Designing a helical minibinder against an ESAT-6-like protein

The chemical problem at this site is how to cover a long, mostly helical surface on which hydrophobic side chains alternate with charged and polar ones. A binder must bury the greasy patches without stranding the polar groups beside them. The target is an ESAT-6-like protein, possibly a single domain of it, and the binder has 71 residues, with two helices joined by a loop.

Target sequence: MSDGQFTVTAQEMMDFAGKIETAIGQIEQERSALQTTVDNITGGWKGQAADAYKSLQTQVNEDVKKLKESLTAIKHAIELTTKHYASAEEEQKSLFGPQG

Starting binder: MKLKETFENLKSTMEAAAELNFEFVRKLSDGDDDDEEEIEKLEALVEELENEIIAPASHIEKLVEMDEEAS

A model of the two together, with the target as the first chain:
């Protein structure tokens, strides 16, 4: 009989934080691909139509920035929560530097 | 790459990121843990993700509509 165990271990929490970091990178890759596509569409255009595309893309960039910041906040909260579950004596800050 | 395809990729990627976080919070909630207050804080952050996906999806949709009309 095992008492006081969490369903999610400290390792699983850190693995999840790593997955969030990966997701942030993937979102940026797709945002960049969208930006490139919009640049290609508007590269030969001048006037209000091209400006409308660029304005909407700017809004998308700002929205994605907020999403990435929220994902980062969740990742950071998970890392802080993991400290409460993991023994401090086992870690000397190595958990703050997840591998890339 | 077509604008519609790029839109679908970005949208799908953002949705996958949100689902990843909902799944994790669901895992925490399934454990009969004493950290309910901490789980509640994480749930609020994850709920914000869902709201933050609506705006970019809407703006990208407008980009696709403009591109289809410009074709």
């Amino acid at each position: 009989m095992s008492d006081g165990q969490f369903t999610v271990t400290a390792q699983e929490m850190m693995d999840f934080a790593g997955k969030i970091e990966t997701a942030i990178g993937q979102i940026e890759q797709e945002r960049s691909a969208l930006q490139t596509t919009v640049d290609n569409i508007t590269g030969g255009w001048k006037g209000q139509a091209a400006d409308a595309y660029k304005s909407l893309q700017t809004q998308v960039n700002e929205d994605v920035k907020k999403l990435k910041e929220s994902l980062t906040a969740i990742k950071h909260a998970i890392e802080l929560t993991t400290k409460h579950y993991a023994s401090a004596e086992e870690e000397q800050k190595s958990l703050f530097g997840p591998q890339g | 790459m077509k604008l519609k395809e790029t839109f679908e990729n970005l949208k799908s990627t953002m949705e996958a990121a949100a689902e990843l976080n909902f799944e994790f919070v669901r895992k925490l909630s399934d454990g009969d843990d004493d950290d309910e207050e901490e789980i509640e804080k994480l749930e609020a952050l994850v709920e914000e993700l869902e709201n933050e996906i609506i705006a970019p999806a809407s703006h990208i949709e407008k980009l696709v509509e403009m591109d289809e009309e410009a074709s």

All structures here are modelled, and every change in binding is a computer's assessment of those models, not a measurement. Each round mutates the template, meaning the best design so far, and is judged against it. Mutated positions are always the binder's.

Round 1. M to F at position 1, K to T at position 27 and L to F at position 45 are together predicted to diminish binding greatly. In the template, M1 grazes target T37, K27 grazes target T7, V8 and E12, and L45 rests against target I74. The variant cannot be placed reliably, so its contacts are unknown. A phenyl ring may be too bulky beside I74, but any of the mutations could be responsible.

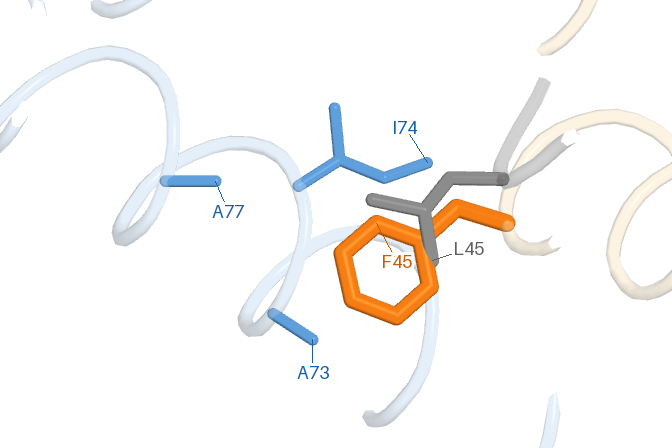
L to F at position 45 near target A73, I74 and A77, with the old side chain gray, the new one orange and target residues blue. Throughout, dashed lines are the polar contacts of just the one model drawn; the text goes by what most predictions agree on, which may be fewer bonds.

Round 2. With E to R at position 38, E to D at position 52 and I to V at position 60, predicted affinity decreases. E38 only brushes target T81 and H84, whereas E52 lies against target L67 and hydrogen bonds to S70, and I60 meets target L34 and V60. Shortening the latter two side chains could leave them out of reach of their partners, though the variant's pose is too uncertain to check.

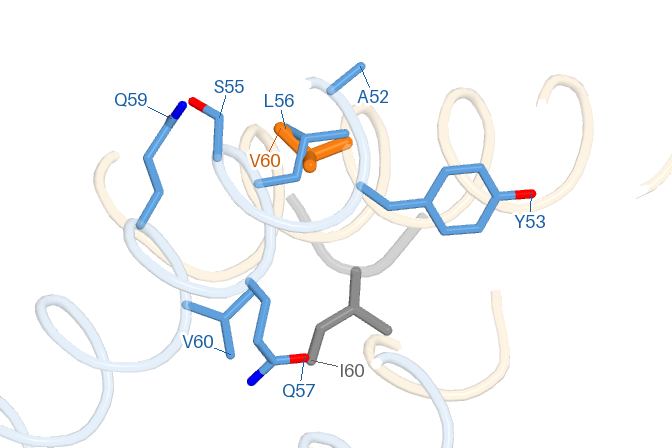
I to V at position 60 near target L56, Q57 and V60, with the variant laid onto the template's pose.

Round 3. A to H at position 70 is predicted to be tolerated, with binding about unchanged. The alanine skims target Y53, and the histidine skims both W45 and Y53. This end of the second helix seems to have room for a ring without burying it usefully. The template keeps its alanine.

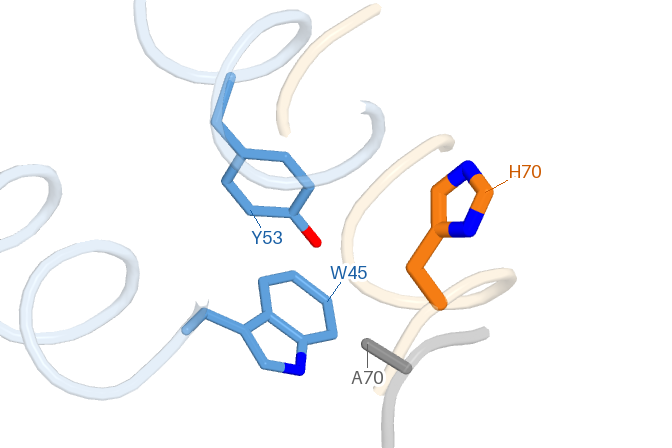
A to H at position 70 beside target W45 and Y53.

Round 4. The combination of N to R at position 21, D to S at position 30 and I to R at position 53 is predicted to be damaging. In the template, N21 sits against target F16 and I74, D30 makes glancing contact with target T7, and I53 touches target L67. No dependable pose emerges for the variant. Placing arginine charges among hydrophobic neighbours is a plausible cost, although neither arginine is tested alone.

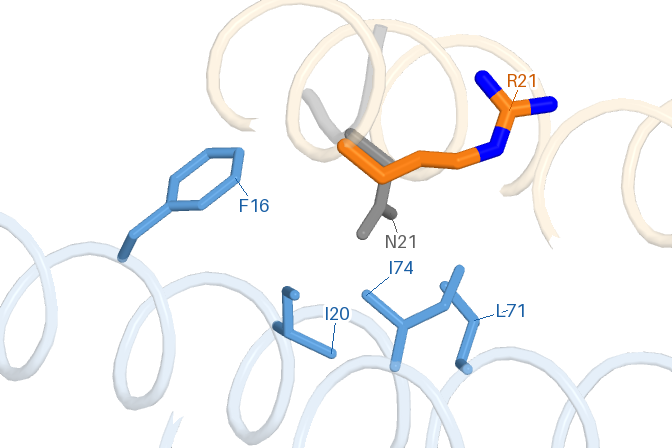
N to R at position 21 among target F16, I20, L71 and I74.

Round 5. A to V at position 55 is predicted to boost binding. The alanine, on the second helix, hardly reaches target D63, while the valine makes firm contact with it. The extra methyl groups probably fill a gap at the interface edge, and the gain comes even though binder L49 loses contact with target S70. V55 enters the template.

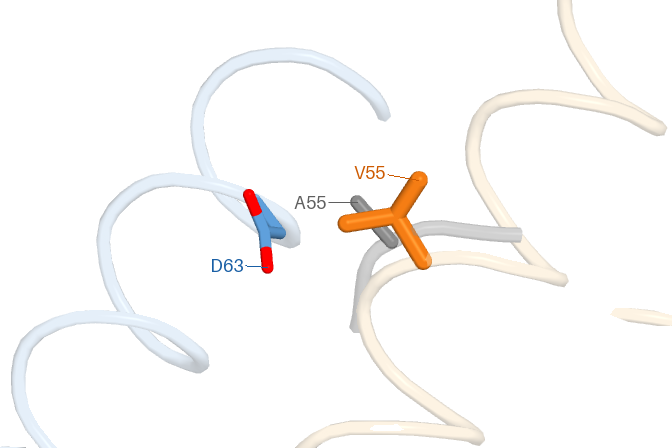
A to V at position 55 next to target D63.

Round 6. Predicted affinity decreases sharply with I in place of F at position 24, the mutation F to I being the only one. The phenylalanine, on the first helix, spans target V8, M13, F16 and I78, and isoleucine retains only F16 and I78. Binder K27 picks up target F16 as binder N21 loses it. A smaller side chain that branches next to the backbone may be the wrong shape for this hydrophobic cluster.

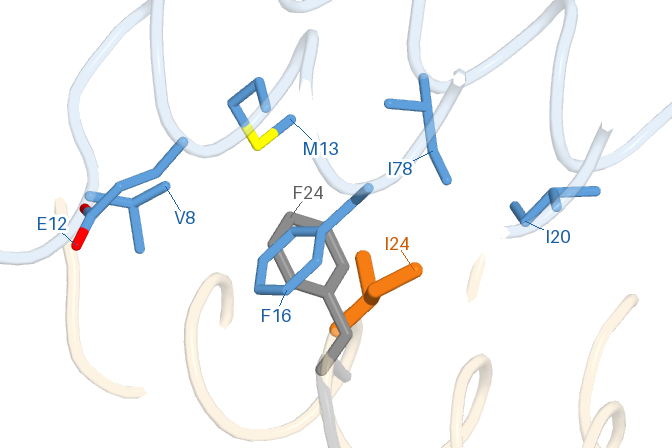
F to I at position 24 among target V8, M13, F16 and I78.

Round 7. E to I at position 52 is predicted to be severely damaging. Isoleucine keeps the contact with target L67 and adds K66, but it cannot make the glutamate's hydrogen bond to target S70. Glutamate offers a hydrocarbon stem to the leucine and a polar tip to the serine, and the result suggests that extra hydrophobic contact is a poor substitute for that pairing.

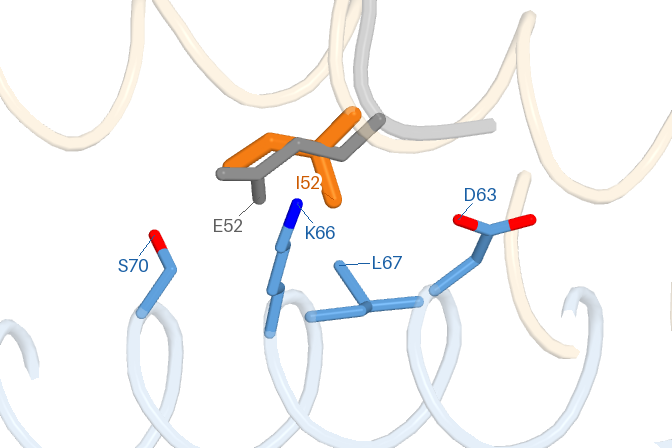
E to I at position 52 near target K66, L67 and S70.

Round 8. T to R at position 6 and H to K at position 59 are jointly predicted to boost binding greatly. Arginine preserves the threonine's contacts with target A33 and L34 and extends to T37, with which it hydrogen bonds. The histidine hydrogen bonds to target Q59 and D63, whereas lysine lies along target L56 and Q59 and forms a salt bridge with D63. Binder L63 lets go of target V38. Both long side chains add a chemically sensible polar interaction, so the credit cannot be divided. Both join the template.

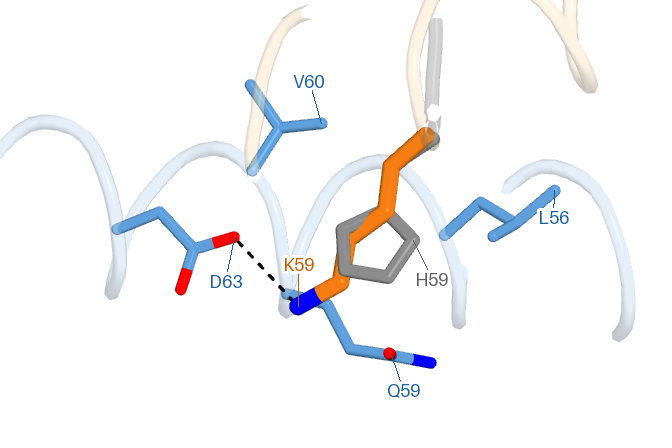
H to K at position 59 beside target L56, Q59 and D63.

Round 9. For L to F at position 3, L to A at position 20 and L to F at position 28, predicted affinity decreases steeply. F3 adds target L34 and V38 to the leucine's T37 and I41, and F28 reaches beyond target V8 to M13, T81 and Y85. A20 keeps target F16 but gives up K19. Binder R6 and T13 also lose their close contacts with target T37 and E30, respectively, while binder N9 and L10 gain others. The rings may displace the first helix, or the alanine may leave a hollow. Touching more of the target is evidently not enough.

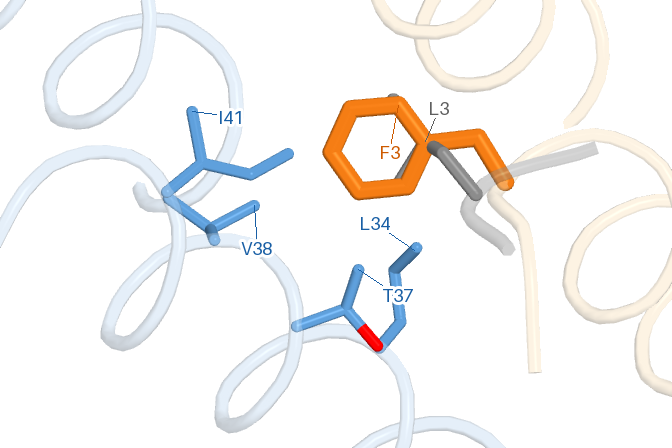
L to F at position 3 near target L34, T37, V38 and I41.

Round 10. R to L at position 6, N to D at position 21 and K to M at position 62 are predicted to diminish binding markedly. The model finds no trustworthy arrangement for this complex. Leucine cannot supply the arginine's hydrogen bond to target T37, aspartate puts a charge where N21 meets target F16 and I74, and methionine removes the charge from a residue touching target L56. The first two are reasonable suspects, but neither is isolated.

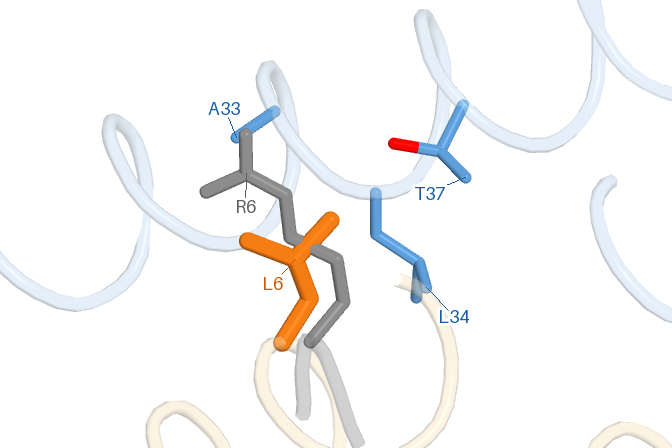
R to L at position 6 beside target A33, L34 and T37.

Round 11. F to H at position 24 with G to L at position 31 is predicted to be highly damaging. Histidine holds on to target M13, F16 and I78 but not V8. In the loop, the glycine's faint contact with target T7 gives way to a leucine against target Y85. Binder L28 also loses target V8, and binder N21 shifts from target F16 to I20. A polar ring may suit the hydrophobic cluster poorly, and the leucine may distort the loop.

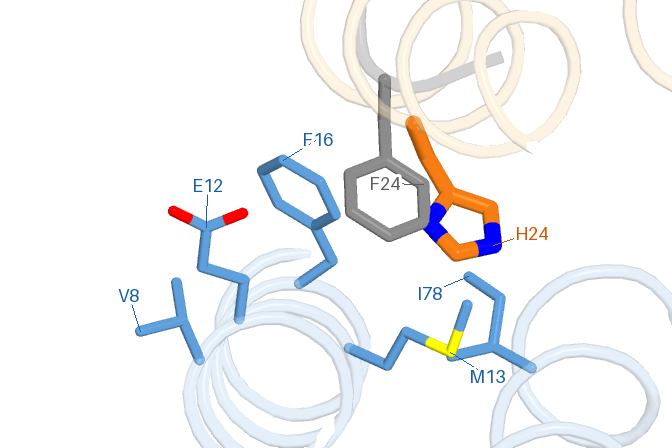
F to H at position 24 among target V8, M13, F16 and I78.

Round 12. Predicted affinity decreases substantially with L to V at position 28 and L to H at position 63. In the template, L28 covers target V8, and L63 nestles against target Y53 and L56. The variant's placement is unresolved. Shortening one leucine and making the other polar could weaken hydrophobic contacts at opposite ends of the interface.

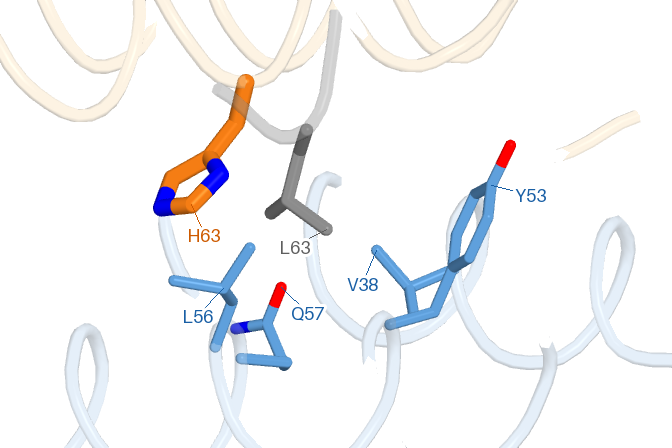
L to H at position 63 near target Y53 and L56, with the variant laid onto the template's pose.

Round 13. A to N at position 17 is predicted to diminish binding strongly. The alanine sits against target L71, but asparagine contacts target A23 instead. Its neighbours on the first helix shift too: T13 loses target I27 and E30, L20 loses target K19, and L10 gains target I27. The likely reading is that a larger, polar side chain cannot fit this snug spot without moving the helix.

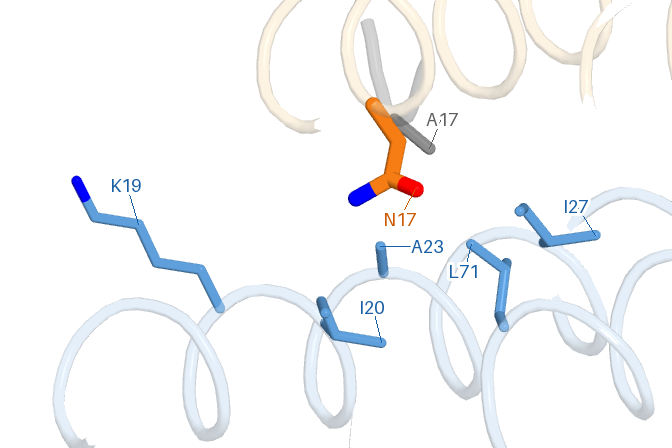
A to N at position 17 near target A23, I27 and L71.

Round 14. F to L at position 24 with E to S at position 38 is predicted to be tolerated, leaving binding much the same, and neither is adopted. Leucine retains target F16 and I78 while losing V8 and M13, and serine drops the glutamate's marginal contact with target T81. Isoleucine loses the same partners in round 6, so contacts alone do not explain the different outcomes. Leucine may fit the helix and the pocket better, or the serine may offset a loss.

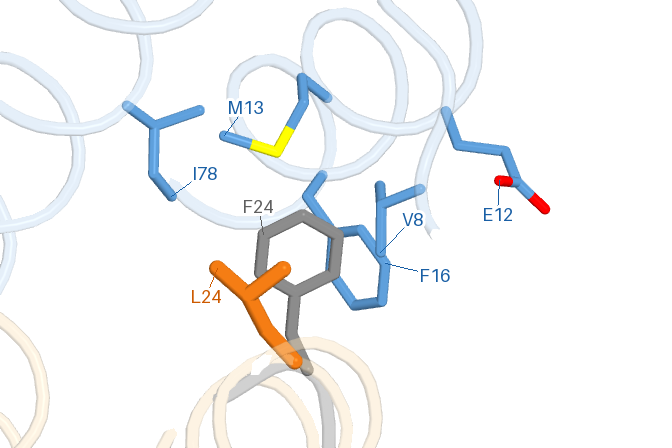
F to L at position 24 among target V8, M13, F16 and I78.

Round 15. G to S at position 31, D to G at position 33 and K to V at position 41 are together predicted to be advantageous. Serine brushes target F6, T7 and V8, where glycine brushes only T7. Positions 33 and 41 make no lasting contact with the target before or after, though binder F24 gains target E12. These modest differences do not clearly account for the gain, which may come from how the loop and second helix settle. All three are carried forward.

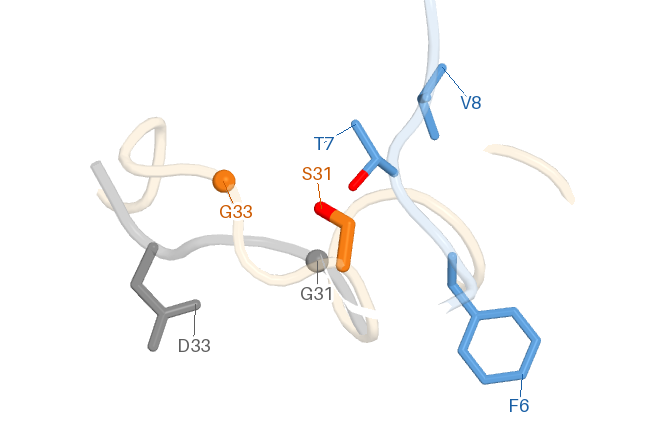
G to S at position 31 and D to G at position 33, shown with target F6, T7 and V8.

Round 16. S to L at position 31, I to Y at position 53 and D to L at position 67 are predicted to diminish binding heavily. L31 presses more closely on target T7 and V8 than serine does, but Y53 of the binder scarcely reaches target L67, which the isoleucine contacts well. The new leucine at 67 still touches target Y53, without the backbone hydrogen bond seen with aspartate. Binder F24, L42 and M66 lose target E12, I74 and L56, respectively, which suggests a disturbance spread along the interface.

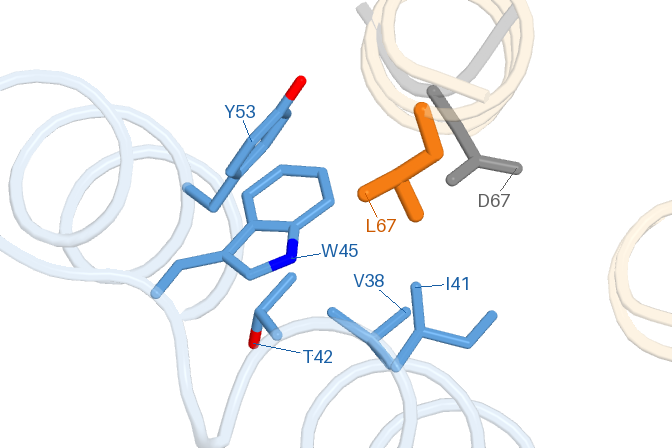
D to L at position 67 near target V38, W45 and Y53.

Round 17. With L to Q at position 45 and D to L at position 67, predicted affinity decreases. Glutamine keeps target I74 but loses A73, and binder L42 and V46 both come away from I74. The leucine at 67 turns to target V38 and W45, and the backbone hydrogen bond to target Y53 is again absent. Binder L63 gains target V38 and Q57. Either a more polar covering for I74 or a shifted helix end could explain the decline.

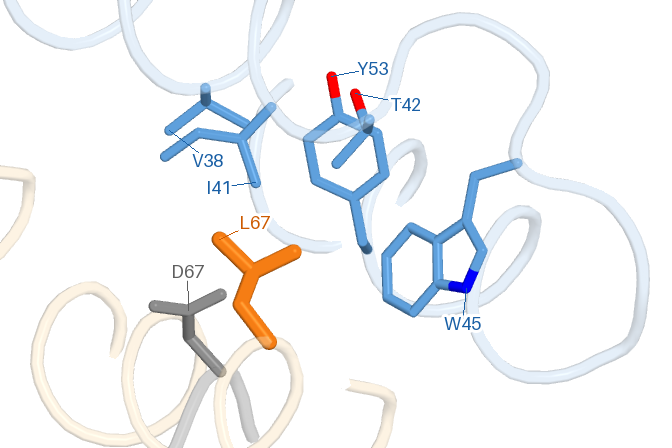
D to L at position 67 beside target V38, W45 and Y53.

The best design overall is the template from round 15, which carries R6, S31, G33, V41, V55 and K59. It is predicted to bind far better than the starting design, and its interface is modelled with confidence.

Final binder: MKLKERFENLKSTMEAAAELNFEFVRKLSDSDGDDEEEIEVLEALVEELENEIIVPASKIEKLVEMDEEAS

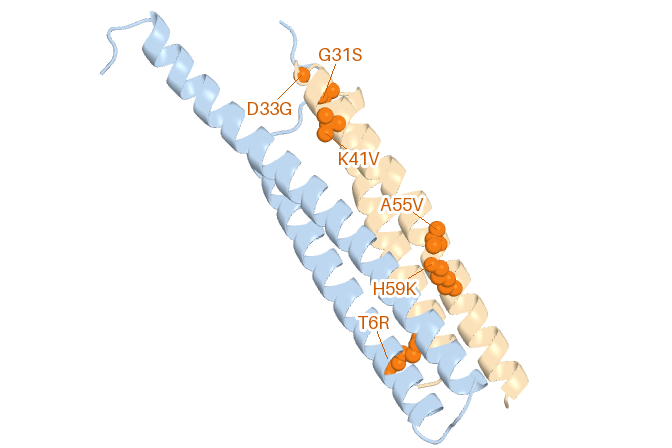
The whole final complex, with the target pale blue, the binder pale orange and side chains that differ from the start as orange spheres.

For this target, the predictions favor a closely fitted hydrophobic seam with long polar side chains along its edges. On the binder's first helix, that means a small alanine at 17 against target L71 and phenylalanine at 24 against target V8, M13, F16 and I78, with leucine a possible alternative. On the second helix, binder L42, L45, V46 and L49 cover target I74, binder I53 meets target L67, and binder I60 and L63 continue the seam toward target L34, V60, L56 and Y53.

At the edges, the predictions favor glutamate at 52 for target S70 and valine at 55 against target D63. Arginine at 6 for target T37 and lysine at 59 for target D63 are supported as a pair, and the mutations at 31, 33 and 41 as a set.

The clearest things to avoid are asparagine at 17 and isoleucine at 24 or 52, each predicted to be very damaging alone. Evidence from combined mutations also argues, less firmly, against charges at 21 or 53, added aromatic bulk at 3, 28 or 45, histidine at 24 or 63, and leucine at 31 or 67.